The target is the sporulation protein YabP from Eubacteriales.

Target sequence: MEEKVKKPHSLQLENRNGLKMTGVTDVEAFDEECVTVYTDYGCLSISGSALHIDELNIKNGVLQISGEVSALVYSSKKSKEKGFLKRVFGA

Starting nanobody, numbered sequentially along the chain: QVQLVESGGGLVQAGDSLRLSCAASGRTERLLALGWFRQAPGKERERVASISWYSDRTDYADSVKGRFTISRDNAKRTLYLQMNTLKPEDTAVYYCAARDYRRNLYWGQGTQVTVSS

Predicted structure:
Amino acid sequence: MEEKVKKPHSLQLENRNGLKMTGVTDVEAFDEECVTVYTDYGCLSISGSALHIDELNIKNGVLQISGEVSALVYSSKKSKEKGFLKRVFGA
Amino acid sequence: QVQLVESGGGLVQAGDSLRLSCAASGRTERLLALGWFRQAPGKERERVASISWYSDRTDYADSVKGRFTISRDNAKRTLYLQMNTLKPEDTAVYYCAARDYRRNLYWGQGTQVTVSS
Repeated sequence: MEEKVKKPHSLQLENRNGLKMTGVTDVEAFDEECVTVYTDYGCLSISGSALHIDELNIKNGVLQISGEVSALVYSSKKSKEKGFLKRVFGA
Repeated sequence: QVQLVESGGGLVQAGDSLRLSCAASGRTERLLALGWFRQAPGKERERVASISWYSDRTDYADSVKGRFTISRDNAKRTLYLQMNTLKPEDTAVYYCAARDYRRNLYWGQGTQVTVSS
């Protein structure tokens, strides 16, 4: 059994309007106010308004988001987001 | 854009099993989630099951838990619904749905499932 090496993770926010990330392992985009991102260093909750994913490449771990960002909160809890799949097909 | 085509519907007896398939084509690399919905005559369309495009996370409506299993094969771009222990109440048109990361929602044309007693 091989030990898992954590994927390096970085985050760059410009003008509270453009967010670029690496080391992304999964994304749960629900609406324009909240995007949840998973990394080997924790779960990142991105809060804001008019949030849109501009690019997503999970194989390379790259994510780009535009919109007004009001908060970025890391958590090591809630390893799964149970509400995403209930809401993802809503308006 | 993404196109979805369902297959595998039919007439079966109560207690039988049936497997639905949904073939996806187009810009499937943009997808976040896939799901199965159903609509019985005179009723609103309801979600049956959902699955993440990138993980094996799933969610089921209470009415089908333990009987239905959603799965996917990304290499074949195909979504599946295994329906076991079918009941007459499962009679409906079943639809495949997909949501992409630009929040576009795509629907198939539907496949009829009829469960007789």

All structures and binding outcomes described here were computed, and none was measured.

## Mutant 1: L32F and L34Y

With L32F and L34Y, the nanobody was predicted to bind worse than the starting design, the first baseline. In CDR1, Leu32 had rested against target Ala29, while Leu34 only grazed target Phe89. Two aromatic rings may have been too bulky here, but the mutant had no reliable pose to show this.

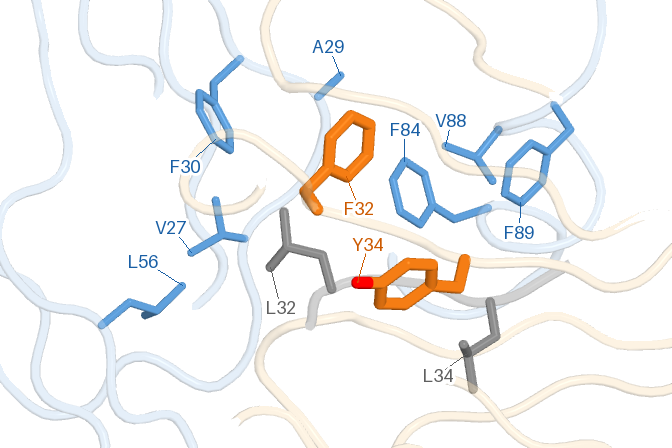
L32F and L34Y near target Ala29 and Phe89, with old side chains in gray, new ones in orange and target residues in blue. Here and below, any dashes link polar atoms that lie close in one sampled model; a bond that most other predictions lack is treated as absent in the text.

## Mutant 2: Y101R

Y101R was expected to reduce affinity. Tyr101 in CDR3 had lain against target Ile53 and Leu56, and the model could not place the arginine variant with confidence. A flexible, charged side chain was probably a poor substitute for a ring on this hydrophobic patch.

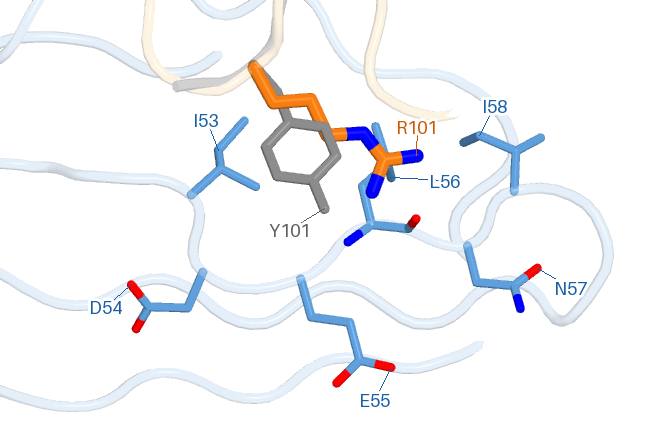
Y101R laid onto the baseline pose, beside target Ile53 and Leu56.

## Mutant 3: Y54D and N104G

The pair Y54D and N104G ranked worse and gave no dependable pose. Tyr54 in CDR2 had covered target Leu56 and Ile58, whereas Asn104 in CDR3 had no stable contact. A carboxylate against nonpolar side chains was the likelier liability, although this mutant did not separate the edits.

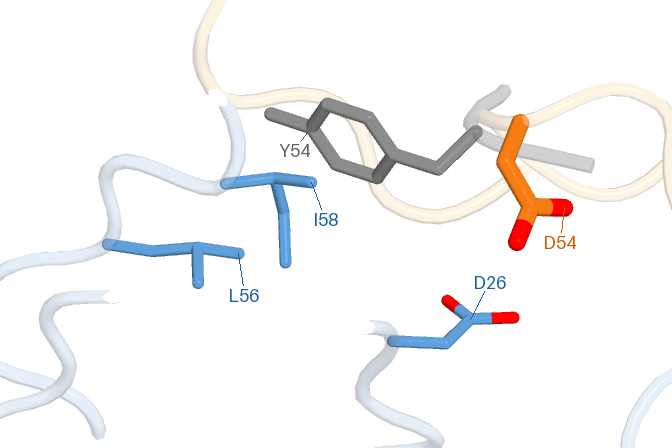
Y54D superimposed on the baseline pose, near target Asp26, Leu56 and Ile58.

## Mutant 4: Y54F and Y101F

Y54F with Y101F left predicted binding about the same, and the baseline was kept. Phe54 retained the contacts with target Leu56 and Ile58. Phe101 stayed on target Ile53 but exchanged Leu56 for His52. Both tyrosine hydroxyls therefore seemed dispensable.

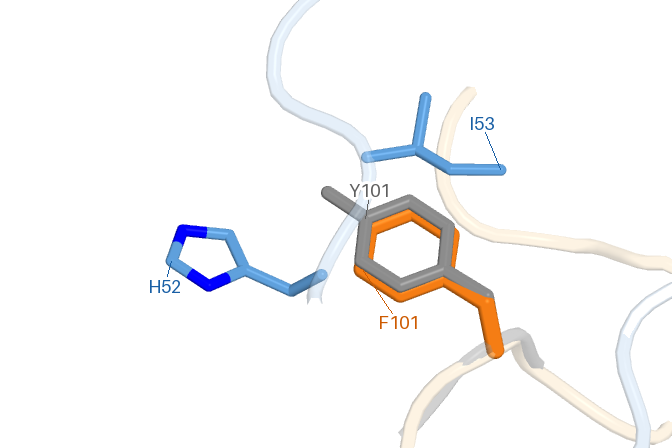
Y101F beside target His52 and Ile53, with the old binder laid onto the new pose.

## Mutant 5: D59E

By the model, D59E made the nanobody less likely to bind. Asp59 in CDR2 had touched target Leu85 and Lys86 and formed a salt bridge with the lysine. Glutamate preserved the charge yet yielded no trustworthy pose, suggesting that side-chain length mattered here.

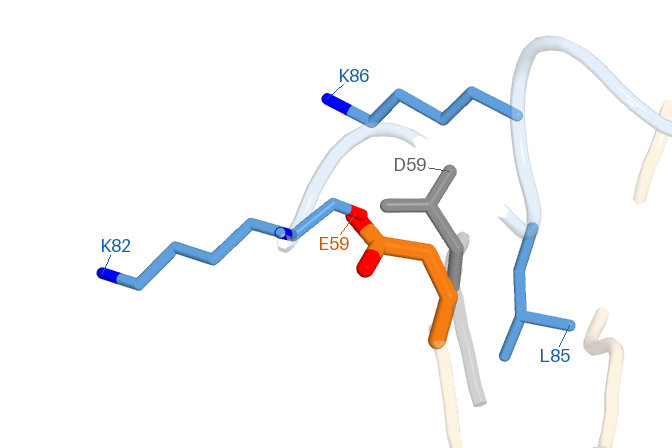
D59E near target Leu85 and Lys86.

## Mutant 6: L32M and R103N

Together, L32M and R103N were predicted to destabilize the complex. Leu32 had contacted target Ala29. Arg103 in CDR3 had leaned on target Asp31, hydrogen-bonded to its backbone and paired with target Glu32. Asparagine lacks that reach and charge, but with two edits and an uncertain pose, the cause stayed open.

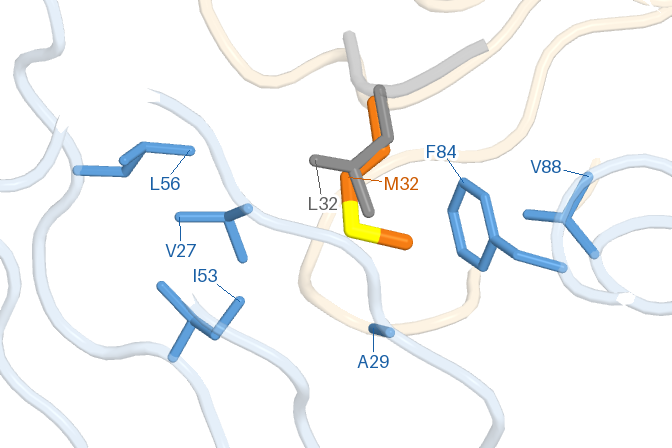
L32M near target Val27 and Ala29.

## Mutant 7: R103Q

R103Q alone also ranked worse, with no well-defined pose. Glutamine can donate hydrogen bonds but cannot replace the salt bridge from Arg103 to target Glu32. The acidic loop bearing Asp31 and Glu32 apparently favored a long, positive partner.

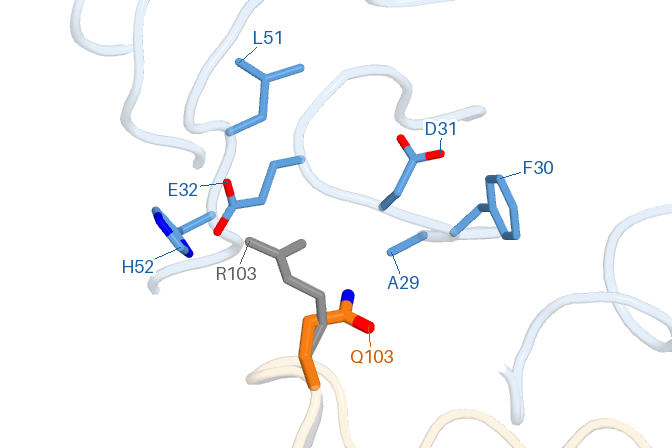
R103Q laid onto the baseline pose, near target Asp31 and Glu32.

## Mutant 8: A33V and Y54L

A33V with Y54L was predicted to bind better, and this mutant became the baseline. In CDR1, Ala33 had touched target Val88 and Phe89, and the larger valine also reached Leu85. Leu54 kept the tyrosine's contacts with target Leu56 and Ile58 while adding Asp26 and Val27. Closer nonpolar packing plausibly helped, though neither edit was tested alone.

Elsewhere, binder Arg102 gained a hydrogen bond to the backbone of target Ile53. Binder Arg47 now packed against target Lys86 without the earlier clash of like charges, while binder Asp59 lost its salt bridge to that lysine. Binder Leu32 moved from target Ala29 to Val27.

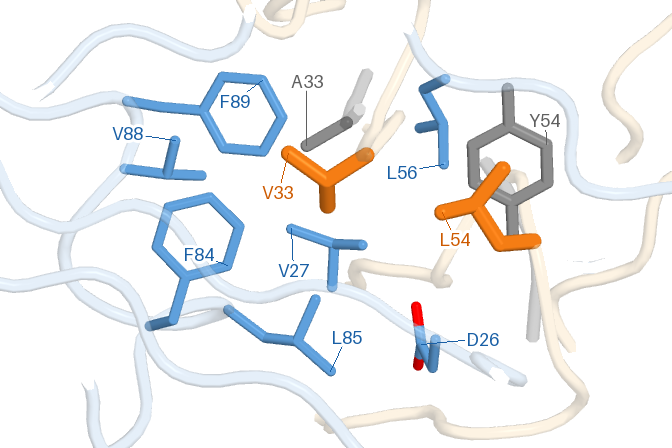
Y54L and A33V with target Asp26, Val27, Leu56, Leu85, Val88 and Phe89.

## Mutant 9: L54E and R102V

L54E and R102V were expected to reduce affinity sharply, and no convincing pose emerged. Glutamate brought a negative charge to the site Leu54 had filled, among target Val27, Leu56, Ile58 and the acidic Asp26. Valine replaced the CDR3 arginine that had bonded to the backbone of target Ile53. Either change could have contributed.

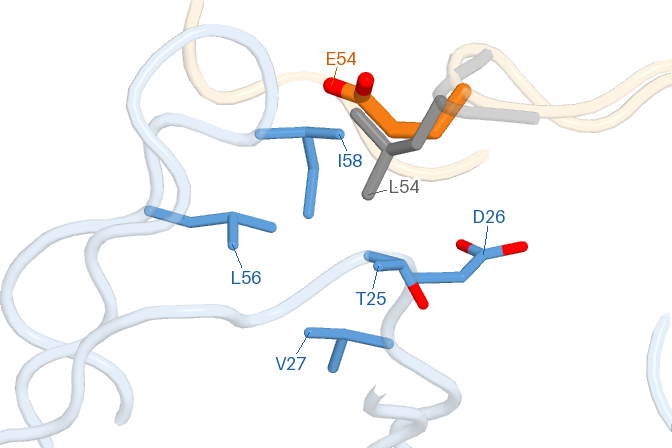
L54E among target Asp26, Val27, Leu56 and Ile58.

## Mutant 10: L32W

L32W ranked worse. Leu32 had touched target Val27, whereas tryptophan hydrogen-bonded to that residue's backbone and contacted target Ala29, Phe30 and Val88. However, binder Ser52 and Leu54 lost their hold on target Asp26, and binder Arg99 stopped packing against target Val88. The large ring seemed to make its contacts at its neighbors' expense.

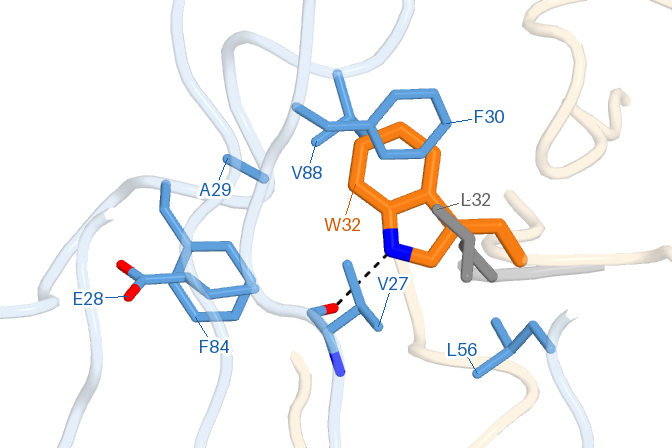
L32W with target Val27, Ala29, Phe30 and Val88.

## Mutant 11: L32P and L54K

The mutant carrying L32P and L54K was far less likely to bind, by the model, and could not be placed reliably. Both leucines had touched target Val27, with Leu54 also covering Asp26, Leu56 and Ile58. Proline may have distorted CDR1, and lysine may have suited the largely nonpolar patch poorly despite the nearby aspartate.

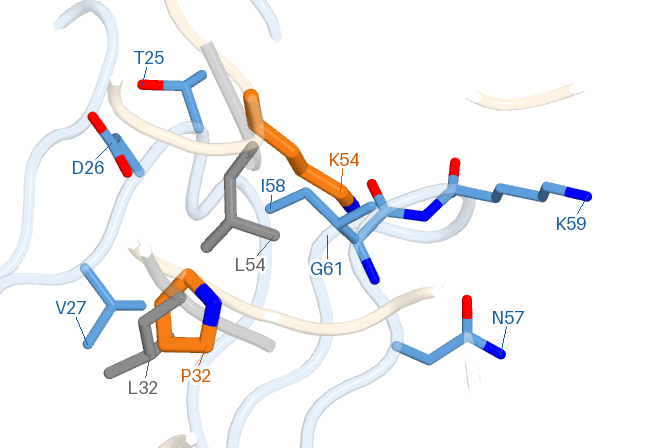
L54K and L32P superimposed on the baseline pose, near target Asp26, Val27 and Ile58.

## Mutant 12: R99V and R103Y

R99V and R103Y were predicted to destabilize the complex greatly. In CDR3, Arg99 had rested on target Val88 and hydrogen-bonded to its backbone, while Arg103 had lain against target Asp31. No clear pose remained. Removing two positive charges near an acidic loop may have been costly, but their shares were unresolved.

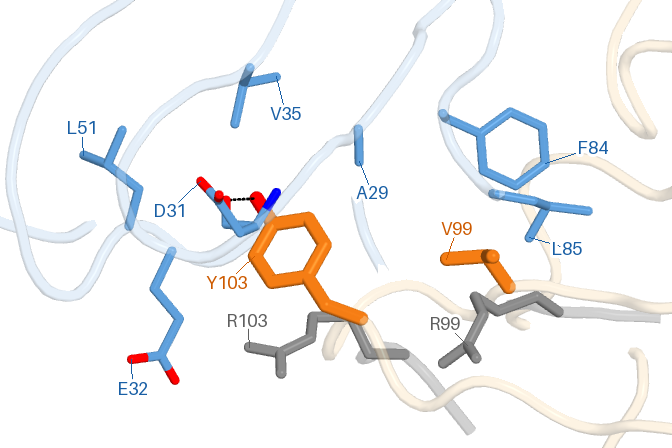
R103Y and R99V near target Asp31, Glu32 and Phe84.

## Mutant 13: L32S

L32S was predicted to bind far worse, leaving no credible pose. Leu32 had contacted only target Val27, which hardly explained so large an effect. Its nonpolar bulk may also have supported the shape of CDR1, something a small, polar serine would do poorly.

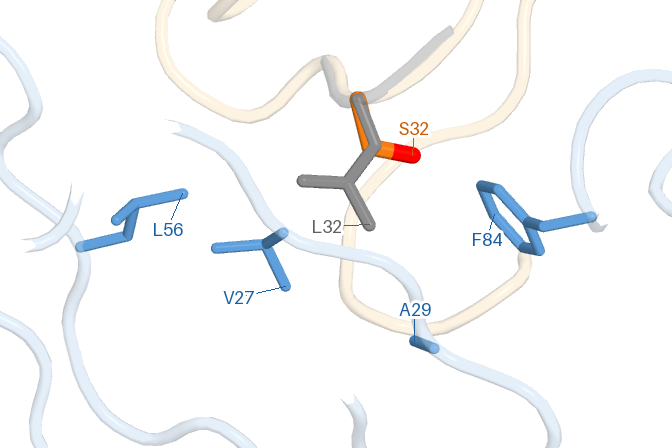
L32S laid onto the baseline pose, near target Val27 and Ala29.

## Mutant 14: V33T and L105F

V33T with L105F ranked about level with the baseline and was not adopted. Thr33 touched target Phe84 in place of Leu85, Val88 and Phe89, while CDR3 position 105 shifted from target Phe89 to Phe84 and Val88. Binder Arg99 and Arg102 switched backbone partners, binder Arg47 reached target Leu85, and binder Ser50 lost its hydrogen bond to that leucine's backbone. Gains and losses apparently balanced.

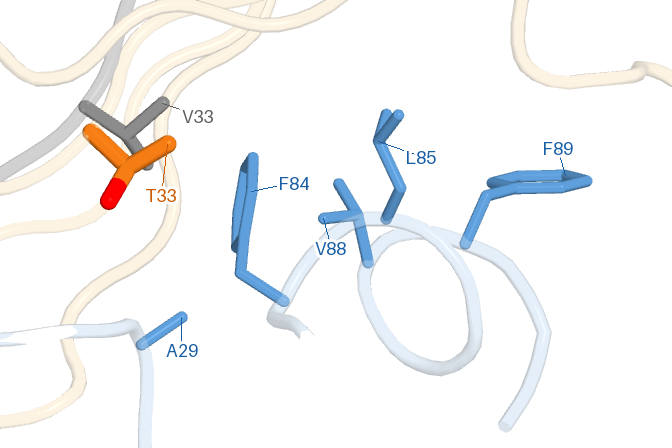
V33T near target Phe84, Leu85, Val88 and Phe89.

## Mutant 15: N104G

On its own, N104G was expected to enhance affinity, and it joined the baseline. Neither asparagine nor glycine made a lasting target contact, and binder Leu32 lost its contact with target Val27, so the contacts did not explain the gain. Glycine may have eased the CDR3 backbone into a favorable shape. The result also pointed toward Y54D as the problem in mutant 3, although the background differed.

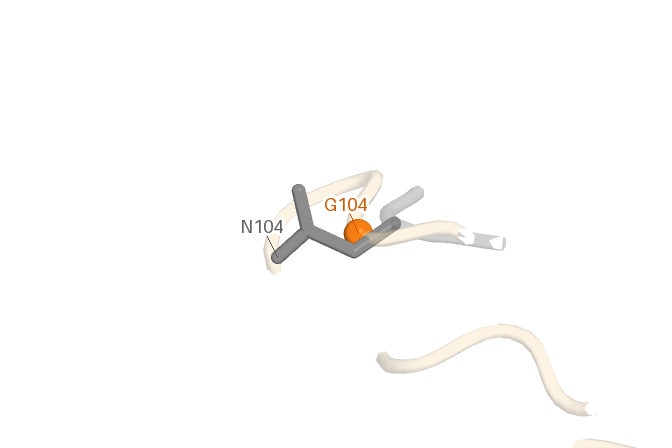
N104G, with no target residue close enough to be drawn.

## Mutant 16: S52Y and R57K

S52Y and R57K ranked far worse, without a settled pose. In CDR2, Ser52 had hydrogen-bonded to target Asp26. Arg57 had formed salt bridges with target Asp26 and Glu28, besides packing against and hydrogen-bonding to Tyr38. Tyrosine may have crowded this network, and lysine offers fewer bonding directions than arginine.

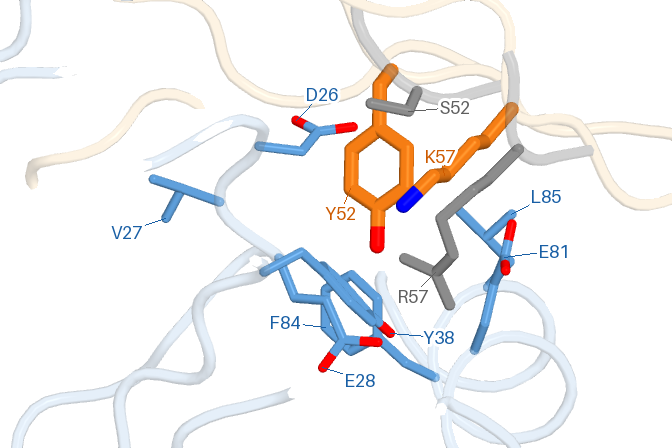
R57K and S52Y near target Asp26, Glu28 and Tyr38.

## Mutant 17: E29D and L54D

The model rated E29D with L54D much less likely to bind and found no secure pose. Glu29 in CDR1 had no persistent contact, whereas Leu54 had covered target Asp26, Val27, Leu56 and Ile58. Every mutant with a charge at position 54 had now lost ground, suggesting a preference for nonpolar side chains, though each carried a second edit.

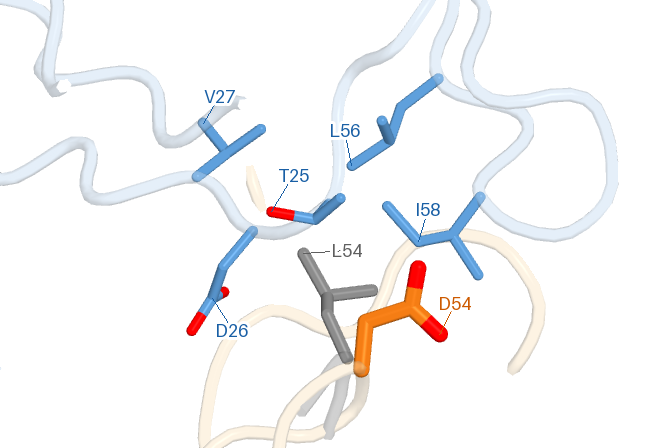
L54D superimposed on the baseline pose, among target Asp26, Val27, Leu56 and Ile58.

## Mutant 18: S50A and A97T

S50A and A97T were predicted to stabilize the complex greatly, and both entered the baseline. Ser50 in CDR2 had touched target Leu85 and hydrogen-bonded to its backbone. Alanine gave up that bond but contacted target Phe84, Leu85 and Phe89. In CDR3, Thr97 kept the alanine's contact with target Phe89.

Binder Val33 also reached target Phe84, and framework Arg47 reached target Leu85 and Phe89. Binder Asp59, Arg99 and Arg102 lost interactions with target Lys86, Val88 and Ile53, respectively. A snugger seat for the target's hydrophobic C-terminal segment probably outweighed these losses, but neither edit could be credited alone.

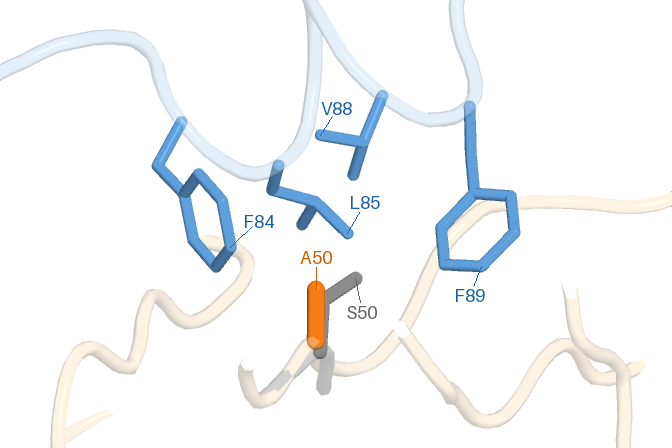
S50A with target Phe84, Leu85, Val88 and Phe89.

## Mutant 19: R57F

R57F was predicted to bind far worse, and the baseline stood. Phenylalanine kept the contact with target Phe84 and added Lys80 and Glu81, but forfeited the salt bridges to Asp26 and Glu28 and the hydrogen bond to Tyr38. Binder Arg47, Leu54 and Arg99 also lost interactions, while binder Leu105 gained one with target Phe89. Removing a positive charge near target Arg87 apparently could not make up for the lost polar network.

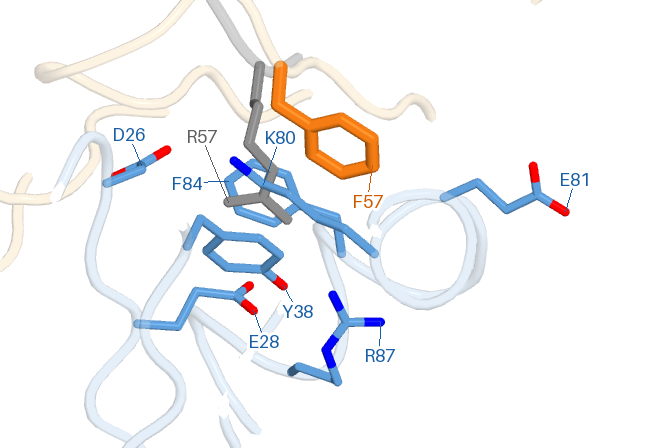
R57F with target Asp26, Glu28, Tyr38, Lys80, Glu81 and Phe84.

## What the predictions favor

The best design was mutant 18, carrying A33V, S50A, Y54L, A97T and N104G. It ranked far better than the start, and its interface was modelled with confidence.

Final sequence: QVQLVESGGGLVQAGDSLRLSCAASGRTERLLVLGWFRQAPGKERERVAAISWLSDRTDYADSVKGRFTISRDNAKRTLYLQMNTLKPEDTAVYYCTARDYRRGLYWGQGTQVTVSS

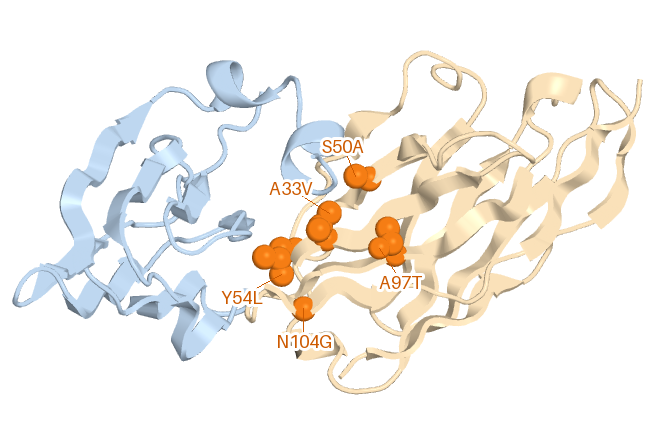
The final complex, with the target in pale blue, the binder in pale orange and side chains that differ from the start as orange spheres.

The predictions favored a compact, mostly nonpolar seat for target Phe84, Leu85, Val88 and Phe89, built from binder Val33, Ala50 and Thr97 with framework Phe37 and Arg47. Binder Asp59 bonded to the backbone of this segment and was preferred over glutamate. The hydrophobic surface around target Ile53, Leu56 and Ile58 suited leucine at binder position 54 and an aromatic ring at 101.

The target's acidic residues called for precisely placed polar partners. Binder Arg57 bridged Asp26 and Glu28, with Ser52 and Ser55 also bonding to Asp26, and binder Arg103 paired with Glu32. Binder Arg99 held the backbones of target Phe30 and Val88. Leucine was favored at binder position 32, and glycine at 104 despite making no steady contact.

The changes to avoid were charges at binder positions 54 and 101, replacement of the arginines at 57 and 103, and much larger or smaller side chains at 32. Extra contacts at one position did not improve predicted binding when they came at the cost of the surrounding network.